Student: The target is a colicin E3-like ribonuclease domain-containing protein from Clostridia, possibly just one domain of it: MRLKIRRNKHLIPYSPPSFLEDCFILSKRIEGKKTWKSRDGKRLYQWDSQHGDVEIYSAKNGVHLGSADKITGRTIKPAVKGRKLSDV

The starting binder is a nanobody, numbered sequentially along its chain: QVQLVESGGGLVQAGGSLRLSCAASGSTSGLSIMGWYRQAPGKQREVVATSLSDGTTLYADSVKGRFTISRDNDKNTVDLQMNNLKPEDTADYYCRAIYQYSETRQSGYWGQGTQVTVSS

Backbone model:
Amino acid sequence: MRLKIRRNKHLIPYSPPSFLEDCFILSKRIEGKKTWKSRDGKRLYQWDSQHGDVEIYSAKNGVHLGSADKITGRTIKPAVKGRKLSDV
Amino acid sequence: QVQLVESGGGLVQAGGSLRLSCAASGSTSGLSIMGWYRQAPGKQREVVATSLSDGTTLYADSVKGRFTISRDNDKNTVDLQMNNLKPEDTADYYCRAIYQYSETRQSGYWGQGTQVTVSS
Repeated sequence: MRLKIRRNKHLIPYSPPSFLEDCFILSKRIEGKKTWKSRDGKRLYQWDSQHGDVEIYSAKNGVHLGSADKITGRTIKPAVKGRKLSDV
Repeated sequence: QVQLVESGGGLVQAGGSLRLSCAASGSTSGLSIMGWYRQAPGKQREVVATSLSDGTTLYADSVKGRFTISRDNDKNTVDLQMNNLKPEDTADYYCRAIYQYSETRQSGYWGQGTQVTVSS
């Protein structure tokens, strides 16, 4: 008799250390997600639990700007065309 | 080469006010962002307020309406006026300054901190 094991989706929770520790935490969620704002107010960040990195958006208009390394905050993936946060 | 010296911490009753001051010295001509952070016992450090060289200010939601950051670019000082203090504001407060070398290269500096205790 063979046991059947269901695989669940793999999610990577956010945990420090991170450059996000130097960012403001917004009191509101944007698109249902916890959101950080950079010290200079130009960037919004959200955790990407699928890939374990940080999505970068313009605070001005919500346009996706790429993905950042969790530790350093350096951009490691380019912007995805058409990806945008609403209600920024 | 940038040194930050905080002053103004102390013990204050809830509802009271306190003014923190931070003076930067050394190679200060490239400072772009100055601000205040705090760390309560057993908690992660958090940003409280920032001031950009152009006068823009940003605040943590928890302190909006109660705290006011002000900056004097000629003296390279940044002050934090804290009004209507609450026990939750009890923390070590740190000055931070960012020196901008280029669009992609910067250095951050910390002060040694000043303790604020708000008694109930």

How does it sit?

Tutor: Its framework meets the target's D22, C23, F24 and S27 through Y37, V47 and D61. In CDR2, T50, L52 and L58 cover the target's F24 and the R39 to G41 loop. I33 in CDR1 rests against target D40, while I98 and R96 in CDR3 lie by target R39. All structures and outcomes here are computed, and none has been checked by experiment.

Student: Binder T50 lies against target F24 and R39 and hydrogen-bonds to the R39 backbone. What does T50V do?

Tutor: Predicted affinity decreases, and the variant has no reliable pose. Valine keeps threonine's shape but lacks its hydroxyl, so the lost hydrogen bond is a likely cause.

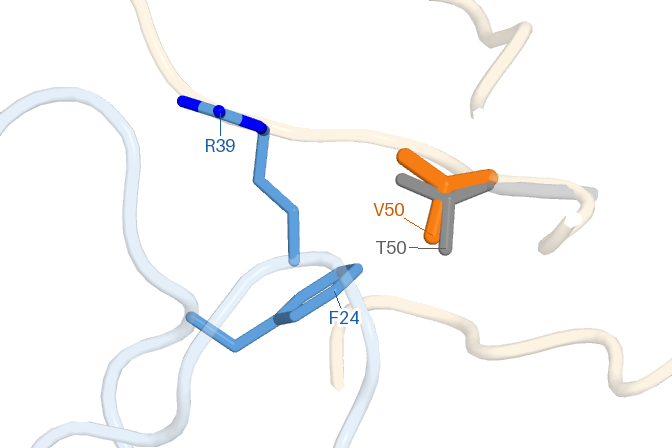
T50V overlaid on the earlier pose by target F24 and R39, with the old side chain gray, the new one orange and target residues blue. The close-ups each come from a single predicted structure, whose polar contacts are dashed; the text goes by what most predictions agree on, which may be fewer bonds.

Student: Y99, in the binder's CDR3, makes no consistent contact with the target. What about Y99V?

Tutor: It lowers predicted affinity and leaves the pose uncertain. Contacts don't explain this, though the tyrosine may support the loop's shape.

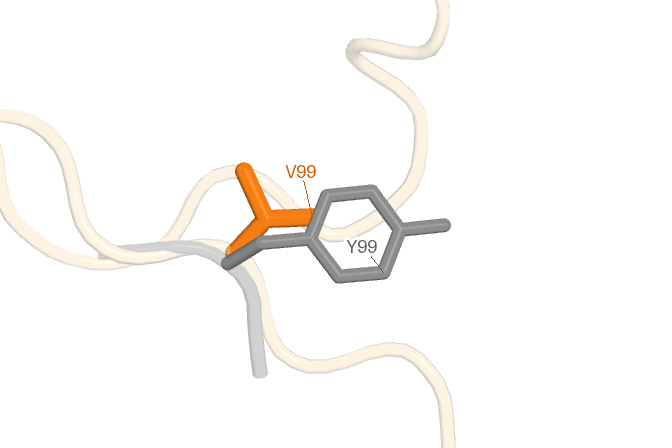
Y99V overlaid on the earlier pose, with no target residue near enough to draw.

Student: Binder L58 rests on target F24, D40 and G41. How does L58N fare?

Tutor: Predicted affinity increases, making this the running best. Asparagine still lies against F24 and adds a hydrogen bond to the D40 backbone. Its amide probably suits this polar loop edge better than leucine does.

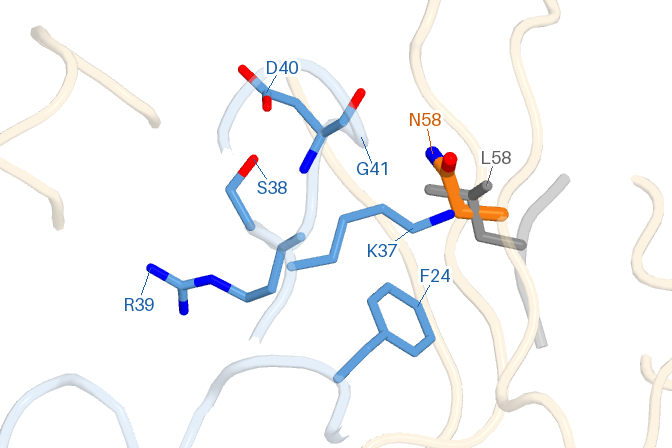
L58N with target F24, K37 and the S38 to G41 loop.

Student: Binder I98 leans on target R39. And I98V?

Tutor: That brings a decrease in predicted affinity, with no dependable pose. Valine is one carbon shorter and may not reach the arginine as well.

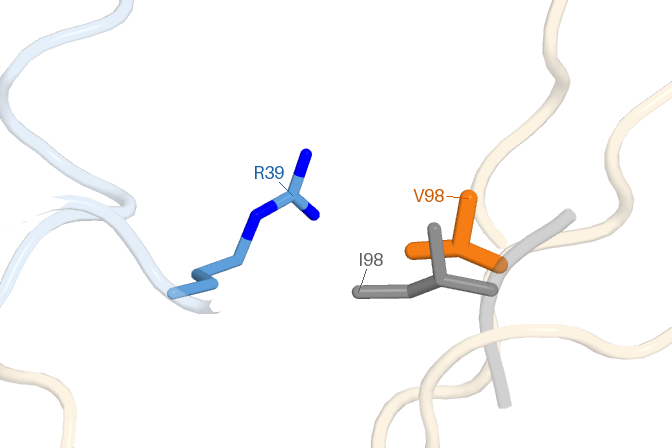
I98V beside target R39.

Student: Q106, in the binder's CDR3, only grazes target R39. What happens with Q106E?

Tutor: Predicted affinity increases greatly, and the mutation joins L58N in the running best. Glutamate forms a salt bridge with R39, adding a complementary charge at almost the same size. It may also offset the binder's own positive R96 nearby.

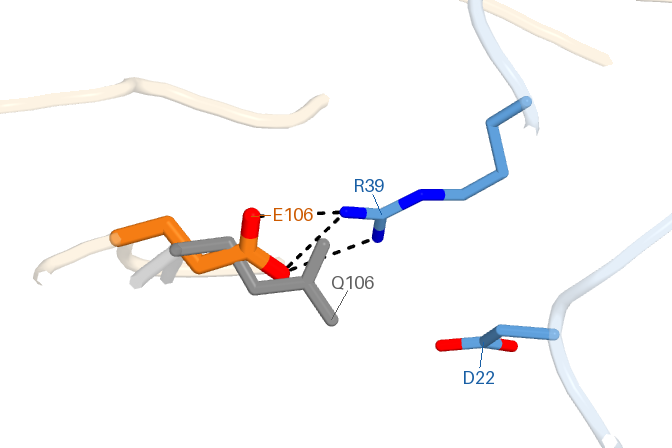
Q106E with target D22 and R39.

Student: Back at binder T50, with its contacts to target F24 and R39, what does T50N give?

Tutor: A large decrease in predicted affinity, and no trustworthy pose. Asparagine can hydrogen-bond, but with a different reach and shape. Taken with valine, this suggests the site needs both threonine's compact branch and its hydroxyl.

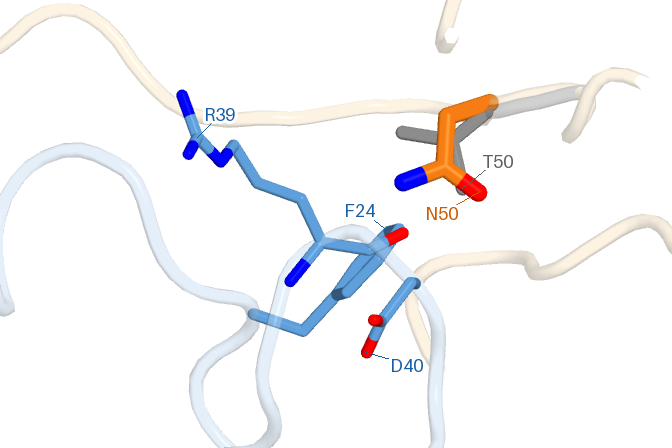
T50N overlaid on the earlier pose by target F24, R39 and D40.

Student: T104, in the binder's CDR3, sits against target R74. How about T104N?

Tutor: Predicted affinity falls sharply. Asparagine only brushes R74 in this variant, so weaker packing may be responsible.

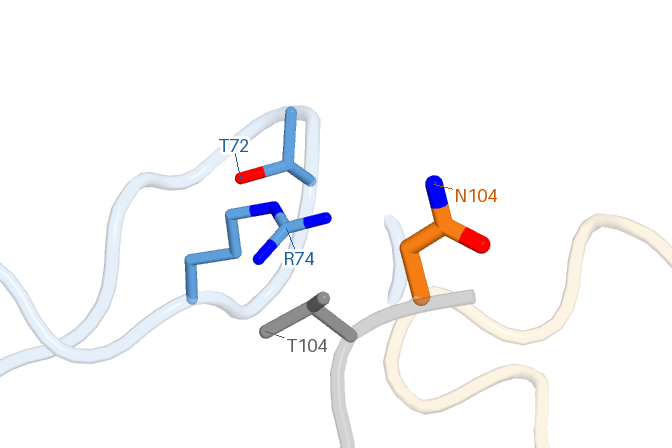
T104N by target T72 and R74, with the earlier binder overlaid on the new pose.

Student: Binder R96 now has a salt bridge with target D22, but is also near the like-charged R39. What does R96Y do?

Tutor: It greatly decreases predicted affinity, and no clear pose emerges. Keeping the bridge to D22 probably matters more than relieving the repulsion.

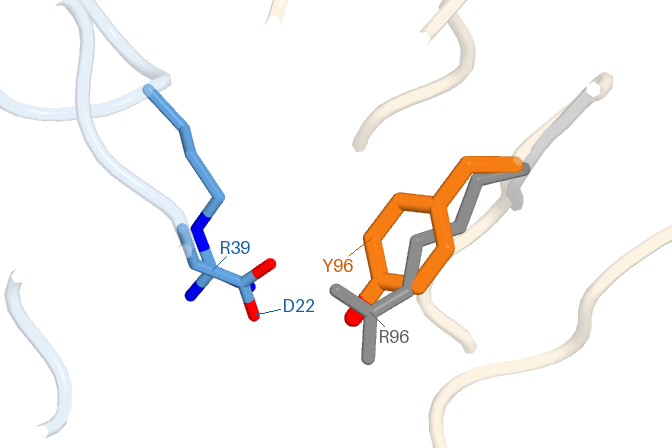
R96Y overlaid on the earlier pose by target D22 and R39.

Student: Binder Y59 in CDR2 grazes target F24, and E106 pairs with target R39. What about Y59W/E106G?

Tutor: Predicted affinity drops steeply. Tryptophan still only skims F24, while glycine loses the salt bridge and just brushes target D22. The pose moves, and binder T104 leaves target R74. The missing bridge is a plausible cause, but the two mutations can't be separated.

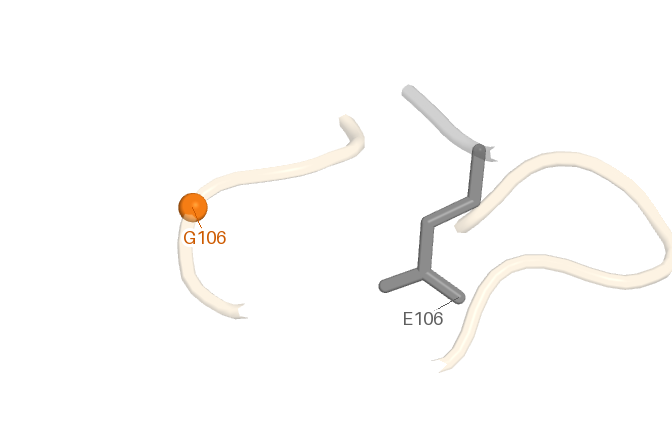
E106G with the earlier binder overlaid on the new pose and no target residue near enough to draw.

Student: Binder T104 rests on target R74 in the running best. And T104L?

Tutor: Here predicted affinity decreases. Leucine makes only glancing contact with target R39, T72 and R74, although binder E103 gains a hydrogen bond to the target's T75 backbone. That apparently fails to replace a snug fit against R74.

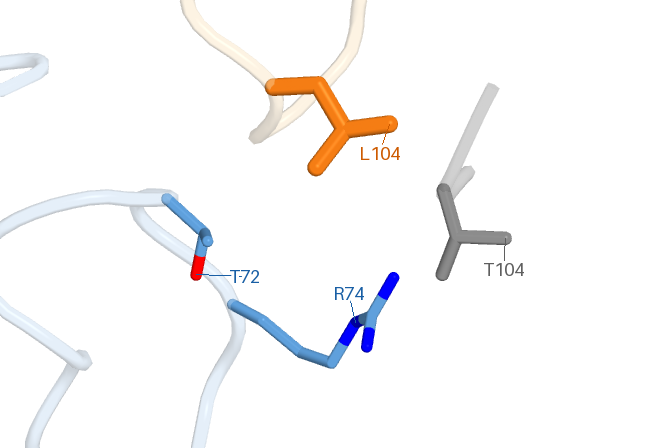
T104L by target T72 and R74, with the earlier binder overlaid on the new pose.

Student: Binder L52 lies against target D40, and T104 against target R74. How does L52T/T104N fare?

Tutor: Predicted affinity increases, and both mutations enter the running best. T52 keeps the D40 contact, and this time N104 settles against R74. Binder I33 also reaches target R39, and binder Y37 hydrogen-bonds to the target's D22 backbone. A small polar residue beside the aspartate may let the binder seat better. T104N alone was unfavorable, so its effect seems to depend on context, but no variant isolates L52T.

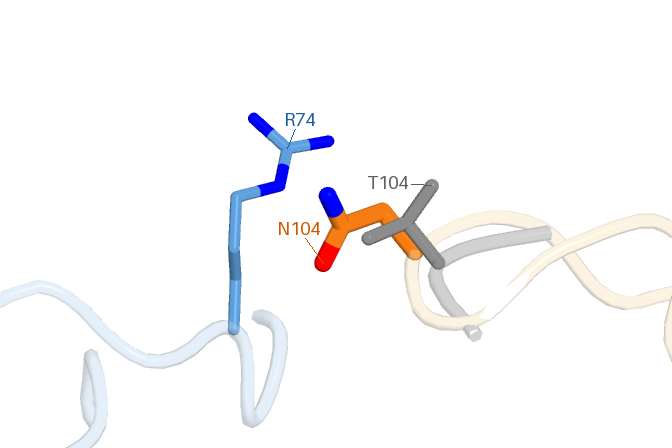
T104N beside target R74.

Student: Binder T52 now touches target D40, while D54, also in CDR2, has no lasting contact. What about T52Y/D54T?

Tutor: The pair causes a large fall in predicted affinity, with no reliable pose. Tyrosine may crowd the D40 loop, though losing the aspartate could also alter CDR2.

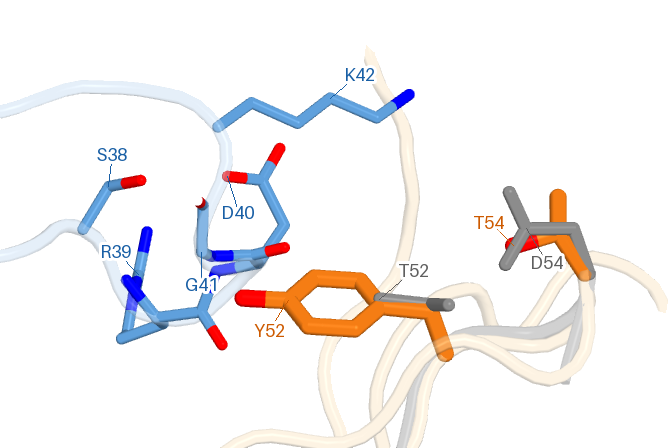
T52Y/D54T overlaid on the earlier pose by the target's S38 to K42 loop.

Student: Binder I33 lies against target R39 and D40, and Y59 skims target F24. What does I33N/Y59F give?

Tutor: Predicted affinity decreases greatly, and the placement is uncertain. Asparagine may fill isoleucine's nonpolar space poorly, but a role for the lost tyrosine hydroxyl can't be excluded.

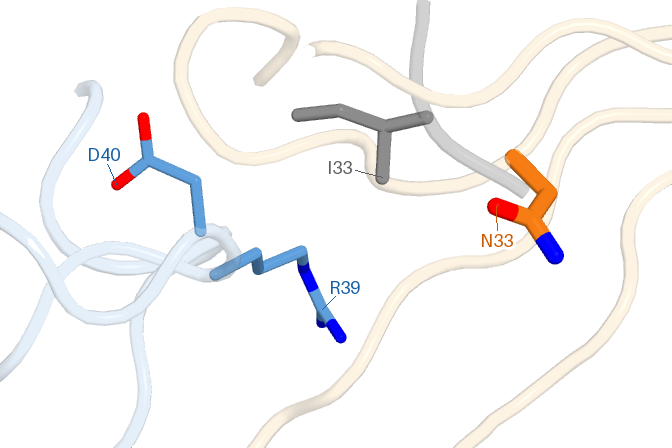
I33N with target R39 and D40.

Student: Binder N58 contacts target F24 and the D40 backbone, and N104 contacts target R74. And N58G/N104T?

Tutor: Predicted affinity goes down sharply. Glycine hardly meets F24 and loses the hydrogen bond, while threonine only grazes target T72. The binder shifts, and its Y37 loses the bond to target D22. Both sites give up contacts, so either mutation could be responsible.

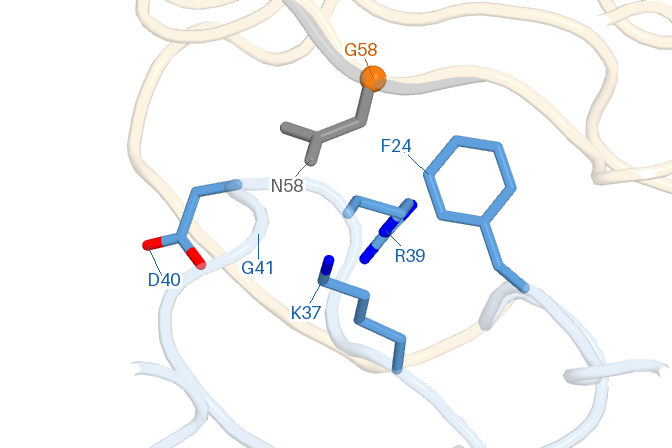
N58G with target F24, K37 and R39 to G41.

Student: Binder R96 still pairs with target D22, close to R39. What does R96Y do in this newer running best?

Tutor: The decrease in predicted affinity is again large. Tyrosine lies against R39, but the D22 bridge is gone. Binder N104 also trades its packing on target R74 for a backbone hydrogen bond. Both R96Y variants suggest that the charge pair is worth keeping.

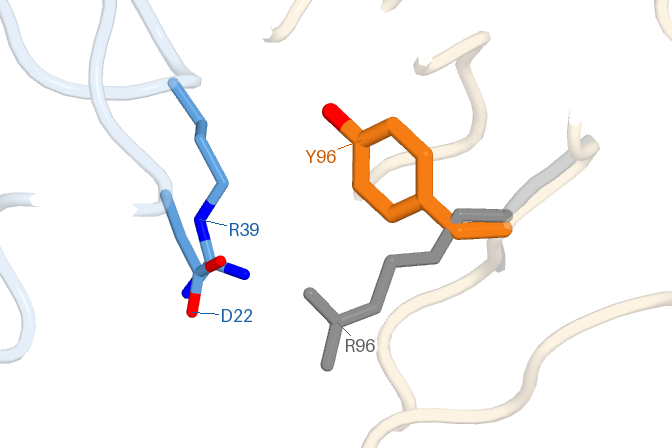
R96Y with target D22 and R39.

Student: Binder N58 lies on target F24 and bonds to the D40 backbone. How about N58D?

Tutor: It sharply decreases predicted affinity. Aspartate keeps F24 and gains a salt bridge with target K37, but loses the backbone bond. It cannot donate a hydrogen bond as the amide can, and its charge may clash with D40. A new salt bridge is no guarantee of improvement.

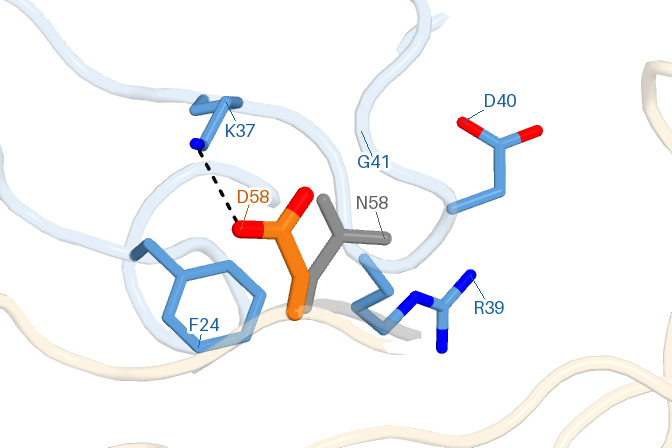
N58D with target F24, K37 and R39 to G41.

Student: Binder I33 meets target R39 and D40, and N58 meets target F24 and D40. What happens with I33V/N58Y?

Tutor: Predicted affinity falls a long way, without a dependable pose. Valine may leave a gap, and tyrosine may be too bulky to replace the amide, but their effects are confounded.

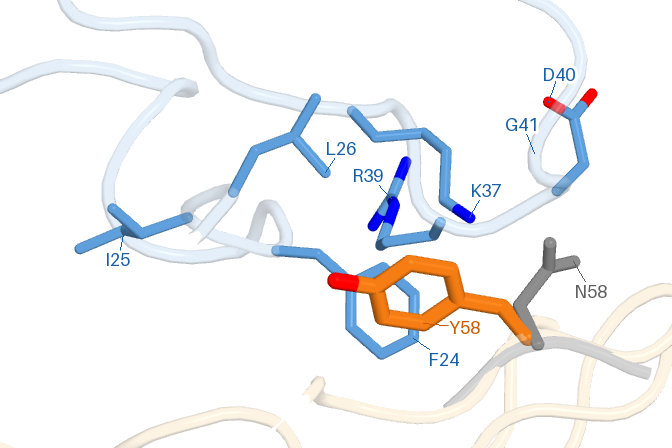
N58Y overlaid on the earlier pose by target F24 to L26, K37 and R39 to G41.

Student: Binder T52 touches target D40, and N104 touches target R74. What about T52I/N104S?

Tutor: There is a large decrease in predicted affinity. Isoleucine still meets D40, but serine makes no consistent contact, the pose shifts, and binder Y37 loses its bond to target D22. Serine may be too short, or position 52 may need its hydroxyl.

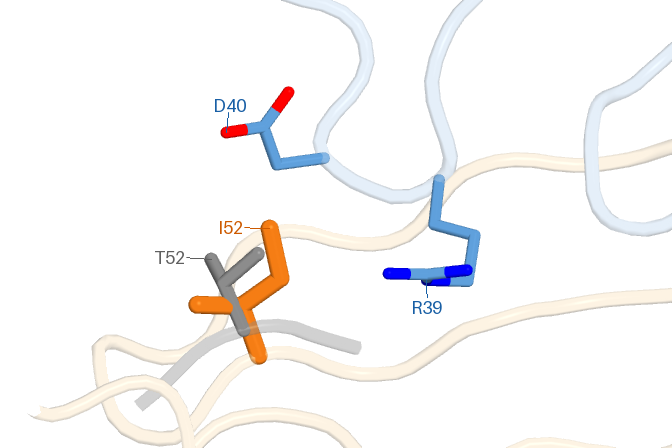
T52I with target R39 and D40.

Student: Which design is best overall?

Tutor: The one carrying L52T/L58N/T104N/Q106E, with a confidently modelled interface and much higher predicted affinity than the start: QVQLVESGGGLVQAGGSLRLSCAASGSTSGLSIMGWYRQAPGKQREVVATSTSDGTTNYADSVKGRFTISRDNDKNTVDLQMNNLKPEDTADYYCRAIYQYSENRESGYWGQGTQVTVSS

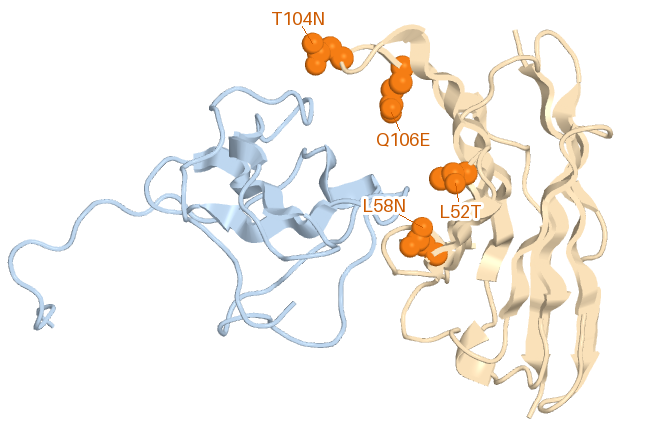
The final complex, with the target pale blue, the binder pale orange and side chains that differ from the start as orange spheres.

Student: So what does this target want from a binder?

Tutor: The predictions favor complementary charges at two points: binder E106 against target R39, and binder R96 against target D22. Along the target's F24 and its R39 to G41 loop, they favor compact, neutral polar residues, with T50 and N58 bonding to the backbone and T52 beside D40. Isoleucine suits binder position 98 against R39, and probably position 33 too. Asparagine at 104 fits target R74 when accompanied by T52. Framework Y37, V47 and D61 hold the target's D22 to S27 stretch, though no variant probes them.

The predictions argue against swapping out T50, putting aspartate at 58, or giving up R96's bridge to escape a repulsion. Bulky aromatics at 52 and 58 look unfavorable, on evidence from paired mutations only. Even a residue with no steady contact, such as binder Y99, may be worth keeping.